The target is a helix-turn-helix transcriptional regulator from the Terrabacteria group.

Target sequence: MDQLAGGPMPGQTTIADTSATPIAPEDCPVRDVLNRIGDKWSVLVLNLLGDGSRRFTELRNDIDGISQRMLTVTLRGLERDGLLTRTVHPVVPPRVDYELTELGRSLSETISSLVAWAEENRPLIDRSRTVYDQSALESAS

Starting minibinder sequence: MEKYIEAVEYYKREIAKNFGDPEDQSPVVAYQMENLLTIIKEAEKEHSKKEIKELRQFGVRQFQELIAENDLTKKQIRMVEKLIKSLQ

This is the structural model for those sequences.
């Protein structure tokens, strides 16, 4: 079982706090970024804010299936990570705007590049999968 | 000053409207309470020491009225009391 091949961490080793020093890379920023881009609500919010600031209701309306509760939790997490700011305008009725920080814009651009790569290369990936699957069938015979 | 007080009153009413099943509304209610606190904090950047004191006292009264005028759970009361303490 090659649990360390960059895939999910299987094991259930509780977790002992006895991790060895070579686990230091697991505390690196790359892992934190991968966790964030694996959260679909966070990615959708970051993408929408790439075009400029948005109100809460605009974000909720533009993200199919997100509940008000989940959008609130998502926005708080992104704010905590320093990826967006929340501004409450004291007008009546008050307006709450969300805007990417410089850090948030950098991450949003990185995510956009990854998406573009995936879209551009999907036919190559599909062909490779077809070839591999065909080869596996021939080997089994 | 007047616009900040109007915004605080607006959020008090919105918080009261969103009281329903406490388990379903808790993050939304907390979010609106945080927005109310943010309005007061932003006002503190633009006003004199006397006006800041008045805004804090006004905010305390609005949170106290929220407790008195609604059927809050013990958990919700503790949340509002923390906000009151942060203004005092």
């Amino acid at each position: 079982m090659d649990q360390l091949a960059g895939g999910p961490m299987p094991g259930q080793t509780t977790i002992a706090d006895t991790s060895a020093t070579p686990i230091a890379p697991e505390d690196c920023p790359v892992r934190d970024v991968l966790n964030r881009i694996g959260d679909k609500w966070s990615v959708l919010v970051l993408n929408l804010l790439g075009d400029g600031s948005r109100r809460f209701t605009e974000l909720r309306n533009d993200i199919d299936g997100i509940s008000q509760r989940m959008l609130t939790v998502t926005l708080r997490g992104l704010e905590r990570d320093g990826l967006l700011t929340r501004t409450v305008h004291p007008v009546v009725p008050p307006r709450v705007d969300y805007e990417l920080t410089e850090l948030g814009r950098s991450l949003s651009e990185t995510i956009s590049s990854l998406v573009a790569w995936a879209e551009e290369n999907r036919p190559l990936i599909d062909r490779s999968r077809t070839v591999y699957d065909q080869s596996a069938l021939e080997s089994a015979s | 000053m007047e616009k900040y007080i109007e915004a605080v009153e607006y959020y008090k009413r919105e918080i009261a409207k969103n009281f329903g099943d406490p388990e379903d509304q808790s993050p939304v209610v907390a979010y609106q309470m945080e927005n109310l606190l943010t309005i007061i904090k932003e006002a503190e950047k633009e006003h004199s020491k006397k006006e800041i004191k008045e805004l804090r006292q006004f905010g305390v009264r609005q949170f106290q009225e929220l407790i008195a005028e609604n059927d809050l759970t013990k958990k919700q009361i503790r949340m509002v009391e923390k906000l009151i303490k942060s203004l005092q």

All structures and binding effects described here are computed, and would need experiments to confirm them.

## Candidate 1: P27Y and Y31H

With P27Y and Y31H in the binder's second helix, predicted affinity falls sharply. In the starting design, P27 rests against target R69, while Y31 touches target F56, T72 and R86 and hydrogen-bonds to Y98. The variant has no reliable modelled placement, and neither mutation can be blamed alone.

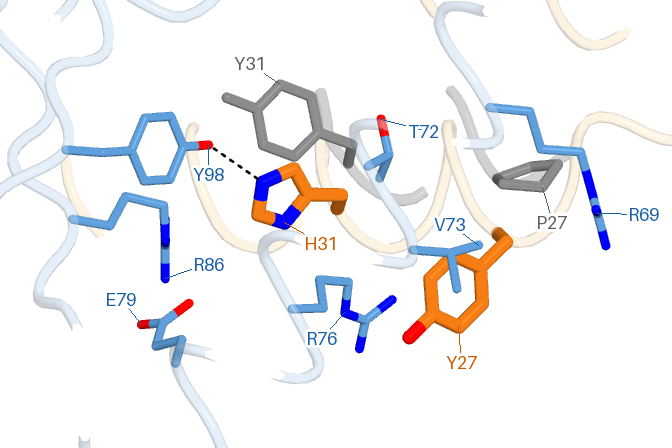
Y31H and P27Y near target R69, T72, R86 and Y98, with old side chains gray, new ones orange and target residues blue. Only one of the repeated predictions is pictured each time, with dashes for its possible hydrogen bonds; the discussion ignores those that don't recur across predictions.

## Candidate 2: E23S

The binder loop mutation E23S is predicted to be very damaging. E23 only grazes target R69, yet with serine the complex becomes uncertain. A longer-range attraction between glutamate and arginine may be lost.

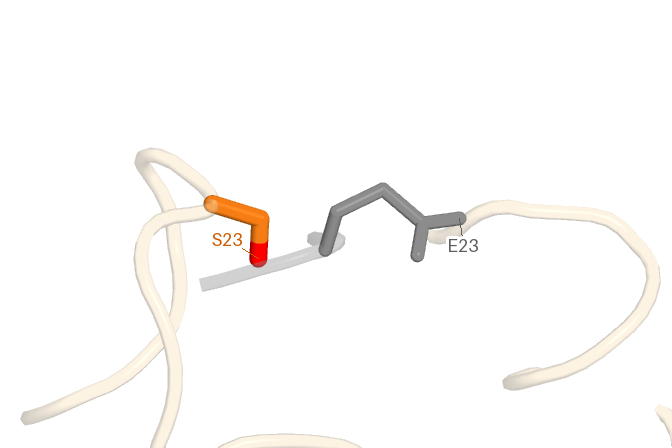
E23S overlaid on the earlier design's pose, with no target residue close enough to draw.

## Candidate 3: E6Q

Predicted affinity falls steeply with E6Q, in the binder's first helix. E6 lies against target V92, and its neutral replacement leaves no dependable binding geometry. That contact does not explain so large an effect from a side chain of similar size.

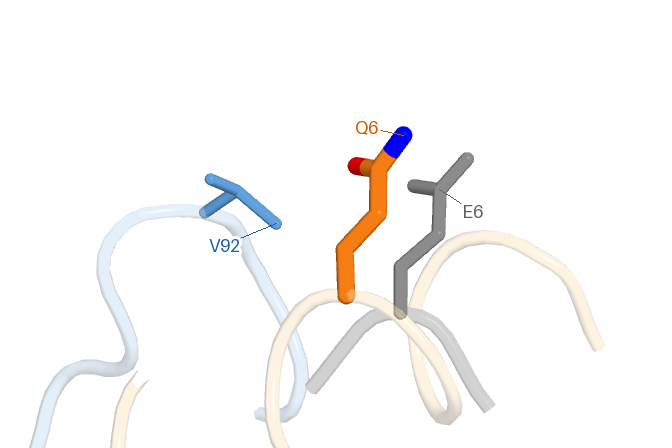
E6Q beside target V92.

## Candidate 4: E23Y

Back in the binder's loop, E23Y is predicted to be severely damaging. The glancing contact with target R69 gives way to an unresolved binding mode. Small serine and bulky tyrosine fare alike, suggesting that the lost charge matters more than size.

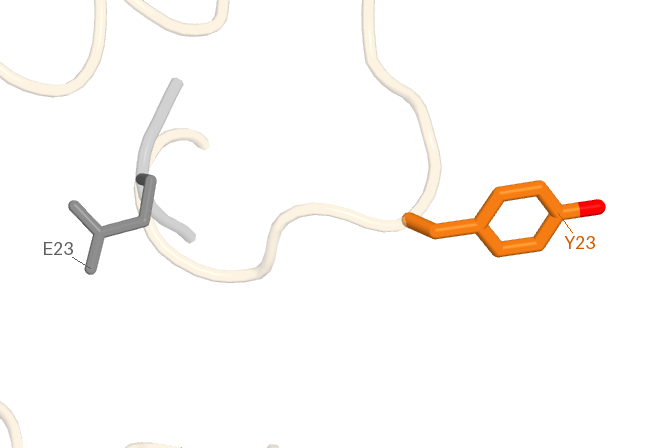
E23Y overlaid on the earlier design's pose, with no target residue in drawing range.

## Candidate 5: E34R

Reversing a charge in the second helix with E34R makes predicted affinity fall a long way. Binder E34 forms salt bridges with target R76 and R86, whereas the variant cannot be placed with confidence. An arginine here probably repels both.

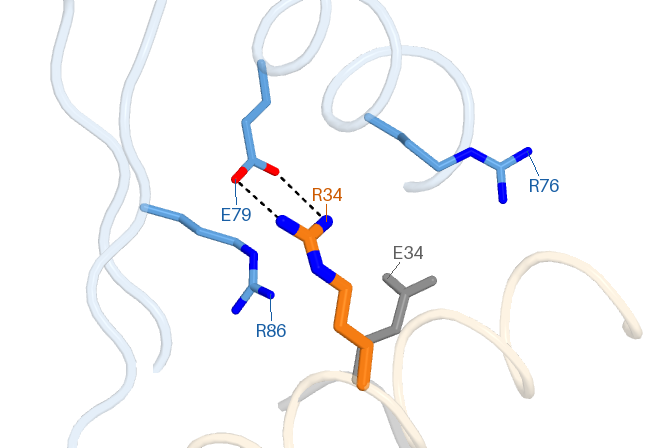
E34R with target R76, E79 and R86.

## Candidate 6: Y11L and Y31Q

With Y11L in the first helix and Y31Q in the second, predicted affinity rises sharply. This becomes the running best, and both mutations carry forward.

Binder Y11 leans on target P94, while L11 has no consistent partner. Binder Q31 gives up the tyrosine's contacts with target F56 and Y98, keeps T72 and R86, and gains a hydrogen bond to R76. Elsewhere, binder Y4 leaves target P90 and binder P27 leaves target R69. A slim, flexible amide may suit the space by the arginines better than a ring, though the two mutations cannot be credited separately.

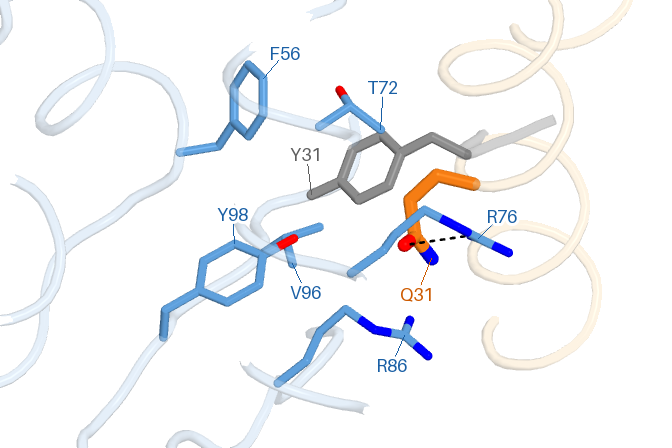
Y31Q among target F56, T72, R76, R86 and Y98.

## Candidate 7: P27D and N35D

Adding P27D and N35D to the second helix is predicted to be damaging. Binder D27 keeps the proline's contact with target V73 and adds a salt bridge to R69. Binder D35 trades a hydrogen bond to target R86 and contact with V88 for a salt bridge to R86.

Meanwhile, binder D24 loses its backbone hydrogen bond to R69, and binder E34 its bridge to R86. The new acids may simply compete for arginines that already have partners.

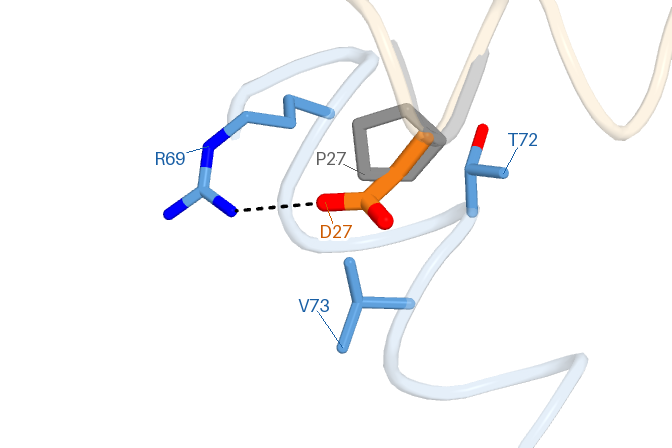
P27D near target R69, T72 and V73.

## Candidate 8: Q31E and E42M

Predicted affinity falls far below the running best with Q31E and E42M, both in the second helix. Binder E31 still touches target T72 and now forms salt bridges with R76 and R86, while binder M42 meets target P90 as glutamate does. The contacts alone do not explain the loss, though stripping water from a partly buried charge can cost more than salt bridges repay.

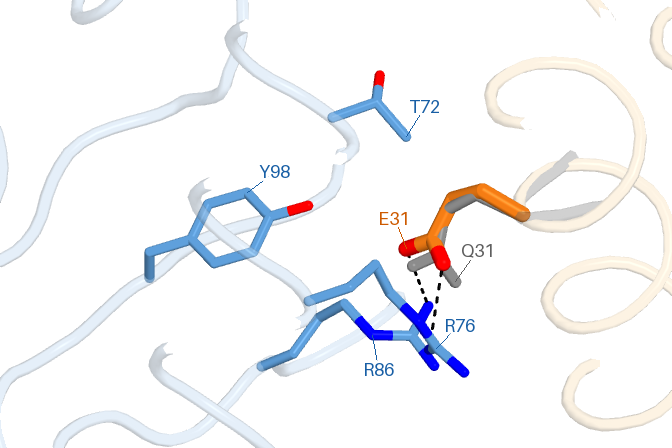
Q31E with target T72, R76, R86 and Y98.

## Candidate 9: Y10F and N35Y

The pairing of Y10F in the first helix and N35Y in the second is predicted to be highly damaging. Binder Y10 lies along target V92, P93 and P94, and binder N35 hydrogen-bonds to target R86 while touching V88. No trustworthy arrangement emerges for the variant. Crowding at position 35 is plausible, but the missing hydroxyl at position 10 could also matter.

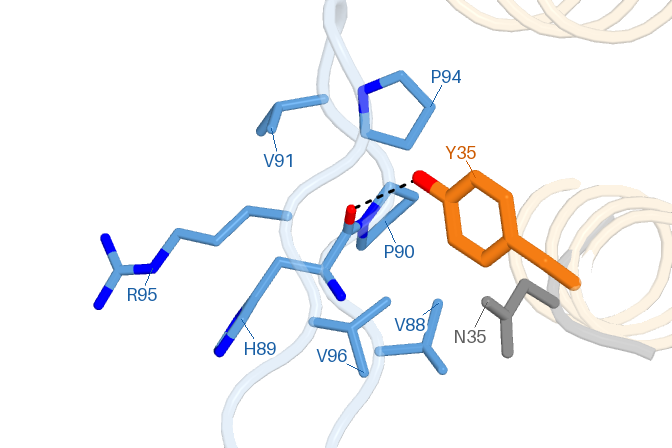
N35Y near target V88, P90, P94 and V96.

## Candidate 10: E6Q

Made on the running best, the first-helix mutation E6Q is predicted to be tolerated, with about the same result, and is not kept. Both side chains touch target V92. The contrast with candidate 3 shows that a mutation's predicted effect can depend on the surrounding sequence.

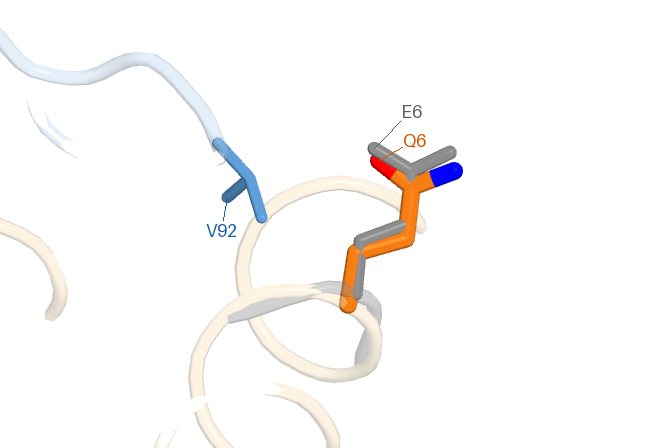
E6Q next to target V92.

## Candidate 11: N35H and T38V

Predicted affinity falls when the second helix takes N35H and T38V. Binder H35 retains the hydrogen bond to target R86 and contact with V88, and also reaches P94 and V96. Binder V38, like threonine, sits against target V88.

However, binder Q31 loses its hold on target R76 and R86, and binder I39 separates from target V88. The pair seems to gain local contacts at its neighbours' expense.

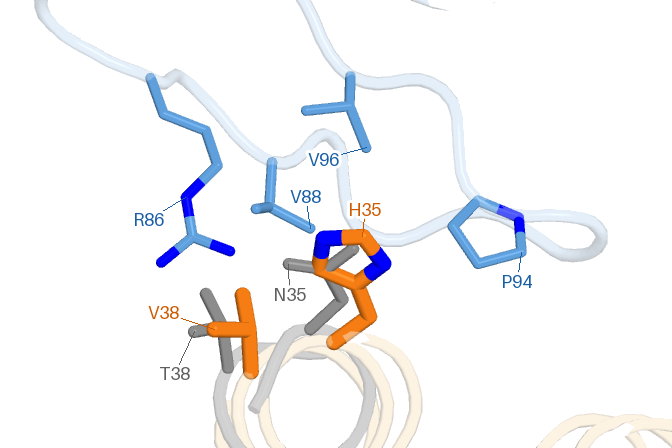
N35H and T38V with target R86, V88, P94 and V96.

## Candidate 12: E6W

E6W, in the first helix, is predicted to be damaging. Despite its size, tryptophan only brushes target V92, which glutamate contacts more fully, so the ring may fit poorly. Binder Y4, L11 and P27 pick up target P90, P94 and R69 respectively, while binder E34 loses its bridge to target R86.

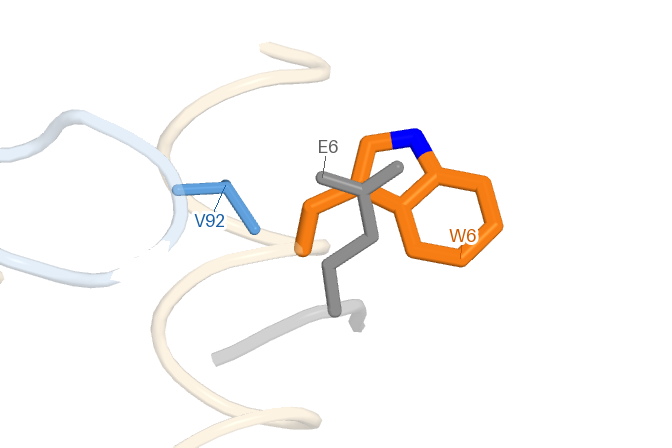
E6W beside target V92.

## Candidate 13: Q25Y and I39S

Combining Q25Y in the loop with I39S in the second helix brings a large fall in predicted affinity. Binder Q25 scarcely reaches target R69, but binder I39 nestles against target V88, P90 and P94. The variant finds no convincing placement. Losing that hydrophobic contact is a likely cause, although the loop mutation may contribute.

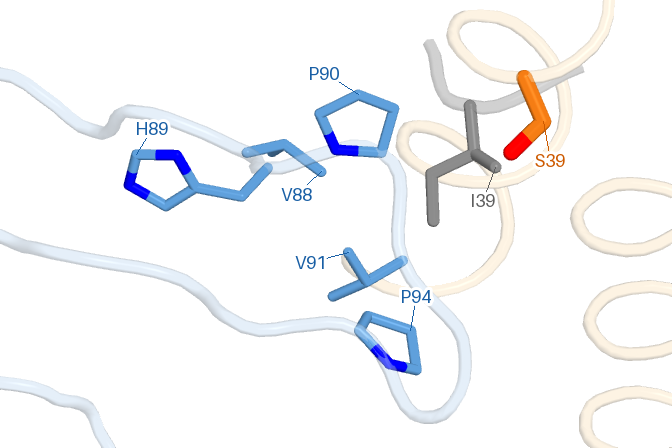
I39S overlaid on the earlier design's pose, near target V88, P90 and P94.

## Candidate 14: E42I

E42I, in the second helix, is predicted to be advantageous and joins the running best. Both side chains contact target P90, but nonpolar isoleucine is probably a better match for the proline ring.

Binder Y4, L11 and P27 gain contacts with target P90, P94 and R69 respectively. These also appear in candidates 8 and 12, so they cannot explain the gain alone. The improvement comes despite binder Y10 losing target V92 and binder E34 losing its bridge to target R86.

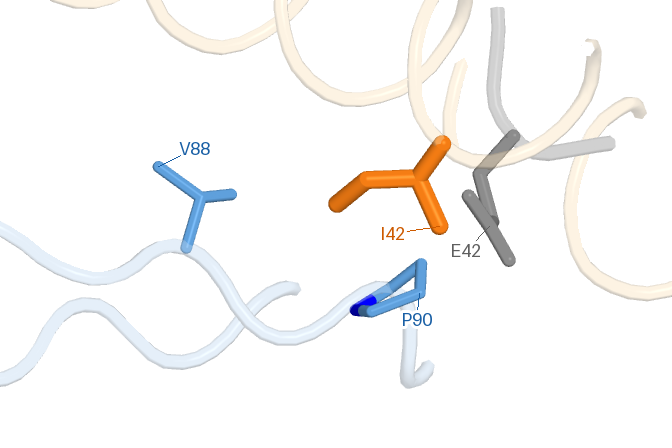
E42I with target V88 and P90.

## Candidate 15: V60I

Predicted affinity holds roughly steady with V60I, in the binder's third helix, and the mutation is not carried forward. Neither side chain makes lasting contact with the target, which fits the neutral result.

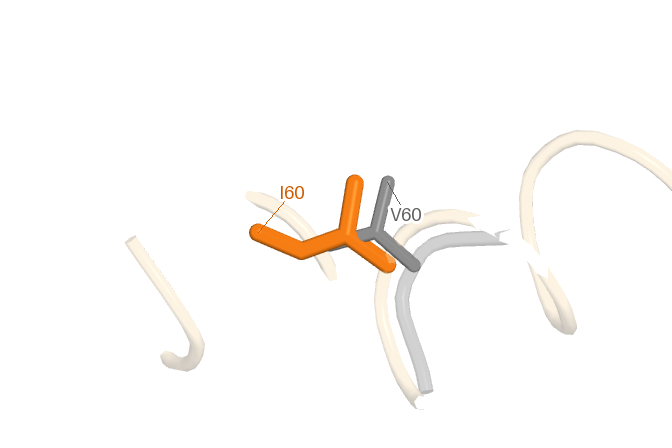
V60I, with no target residue near enough to draw.

## Candidate 16: E6Q and Q31M

Together, E6Q in the first helix and Q31M in the second are predicted to be damaging. Binder Q6 stays against target V92. Binder M31 touches target T72 and R76, but loses the R76 hydrogen bond and the R86 contact, while binder E34 regains its bridge to R86. The missing hydrogen bond is a reasonable suspect, though E6Q has varied effects and cannot be excluded.

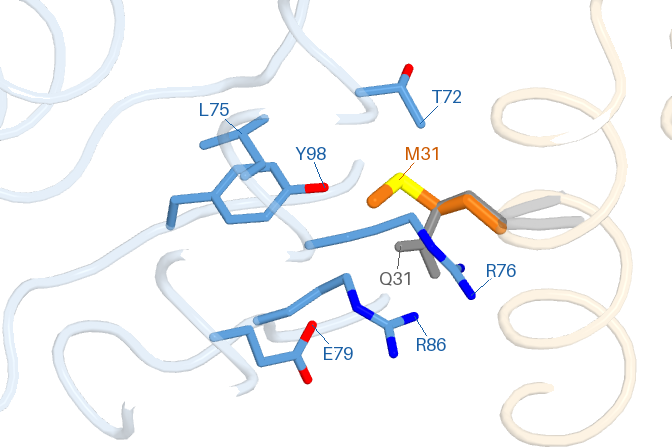
Q31M among target T72, R76, R86 and Y98.

## Candidate 17: V28L

With V28L in the second helix, predicted affinity falls. Binder V28 fits against target Q68, R69 and T72, whereas leucine keeps only Q68. The compact valine appears to match this surface better than a longer side chain.

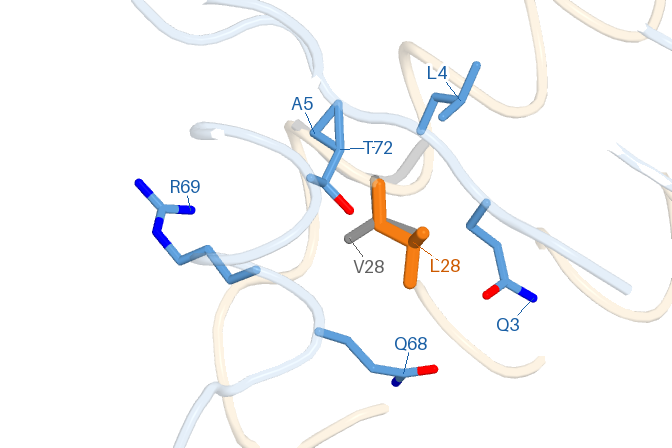
V28L near target Q68, R69 and T72.

## What the predictions favor

The best design overall is candidate 14, which carries Y11L, Y31Q and E42I. It has a confidently modelled interface and is predicted to bind far better than the start.

Final sequence: MEKYIEAVEYLKREIAKNFGDPEDQSPVVAQQMENLLTIIKIAEKEHSKKEIKELRQFGVRQFQELIAENDLTKKQIRMVEKLIKSLQ

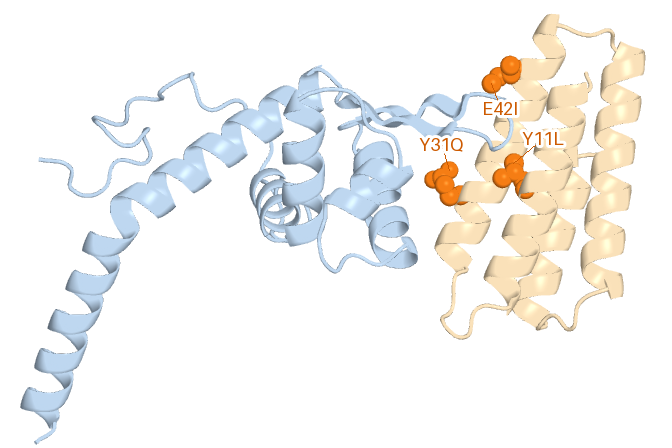
The final complex, with the target pale blue, the binder pale orange and side chains that differ from the start as orange spheres.

The binder's second helix carries most of the interface. Facing target R76 and R86, the predictions favor neutral amides at binder positions 31 and 35 and an acid at 34. Against target Q68, R69, T72 and V73, they favor the binder's compact P27 and V28. Nearby, binder N18 and Q25 hydrogen-bond to target Q68, and binder D24 makes a backbone hydrogen bond to target R69.

The target's stretch from V88 to P94 appears to want mostly nonpolar partners. Binder I39 and I42 supply these, supported by T38 and by Y4, Y10 and L11 from the first helix.

The predictions argue against a positive charge at binder position 34, extra bulk at 6 or 28, and replacing E23. On the less certain evidence of paired mutations, they also disfavor acids at 31 or 35, rings at 35 and a small polar residue at 39. Extra salt bridges to this target's arginines are no guarantee of higher predicted affinity.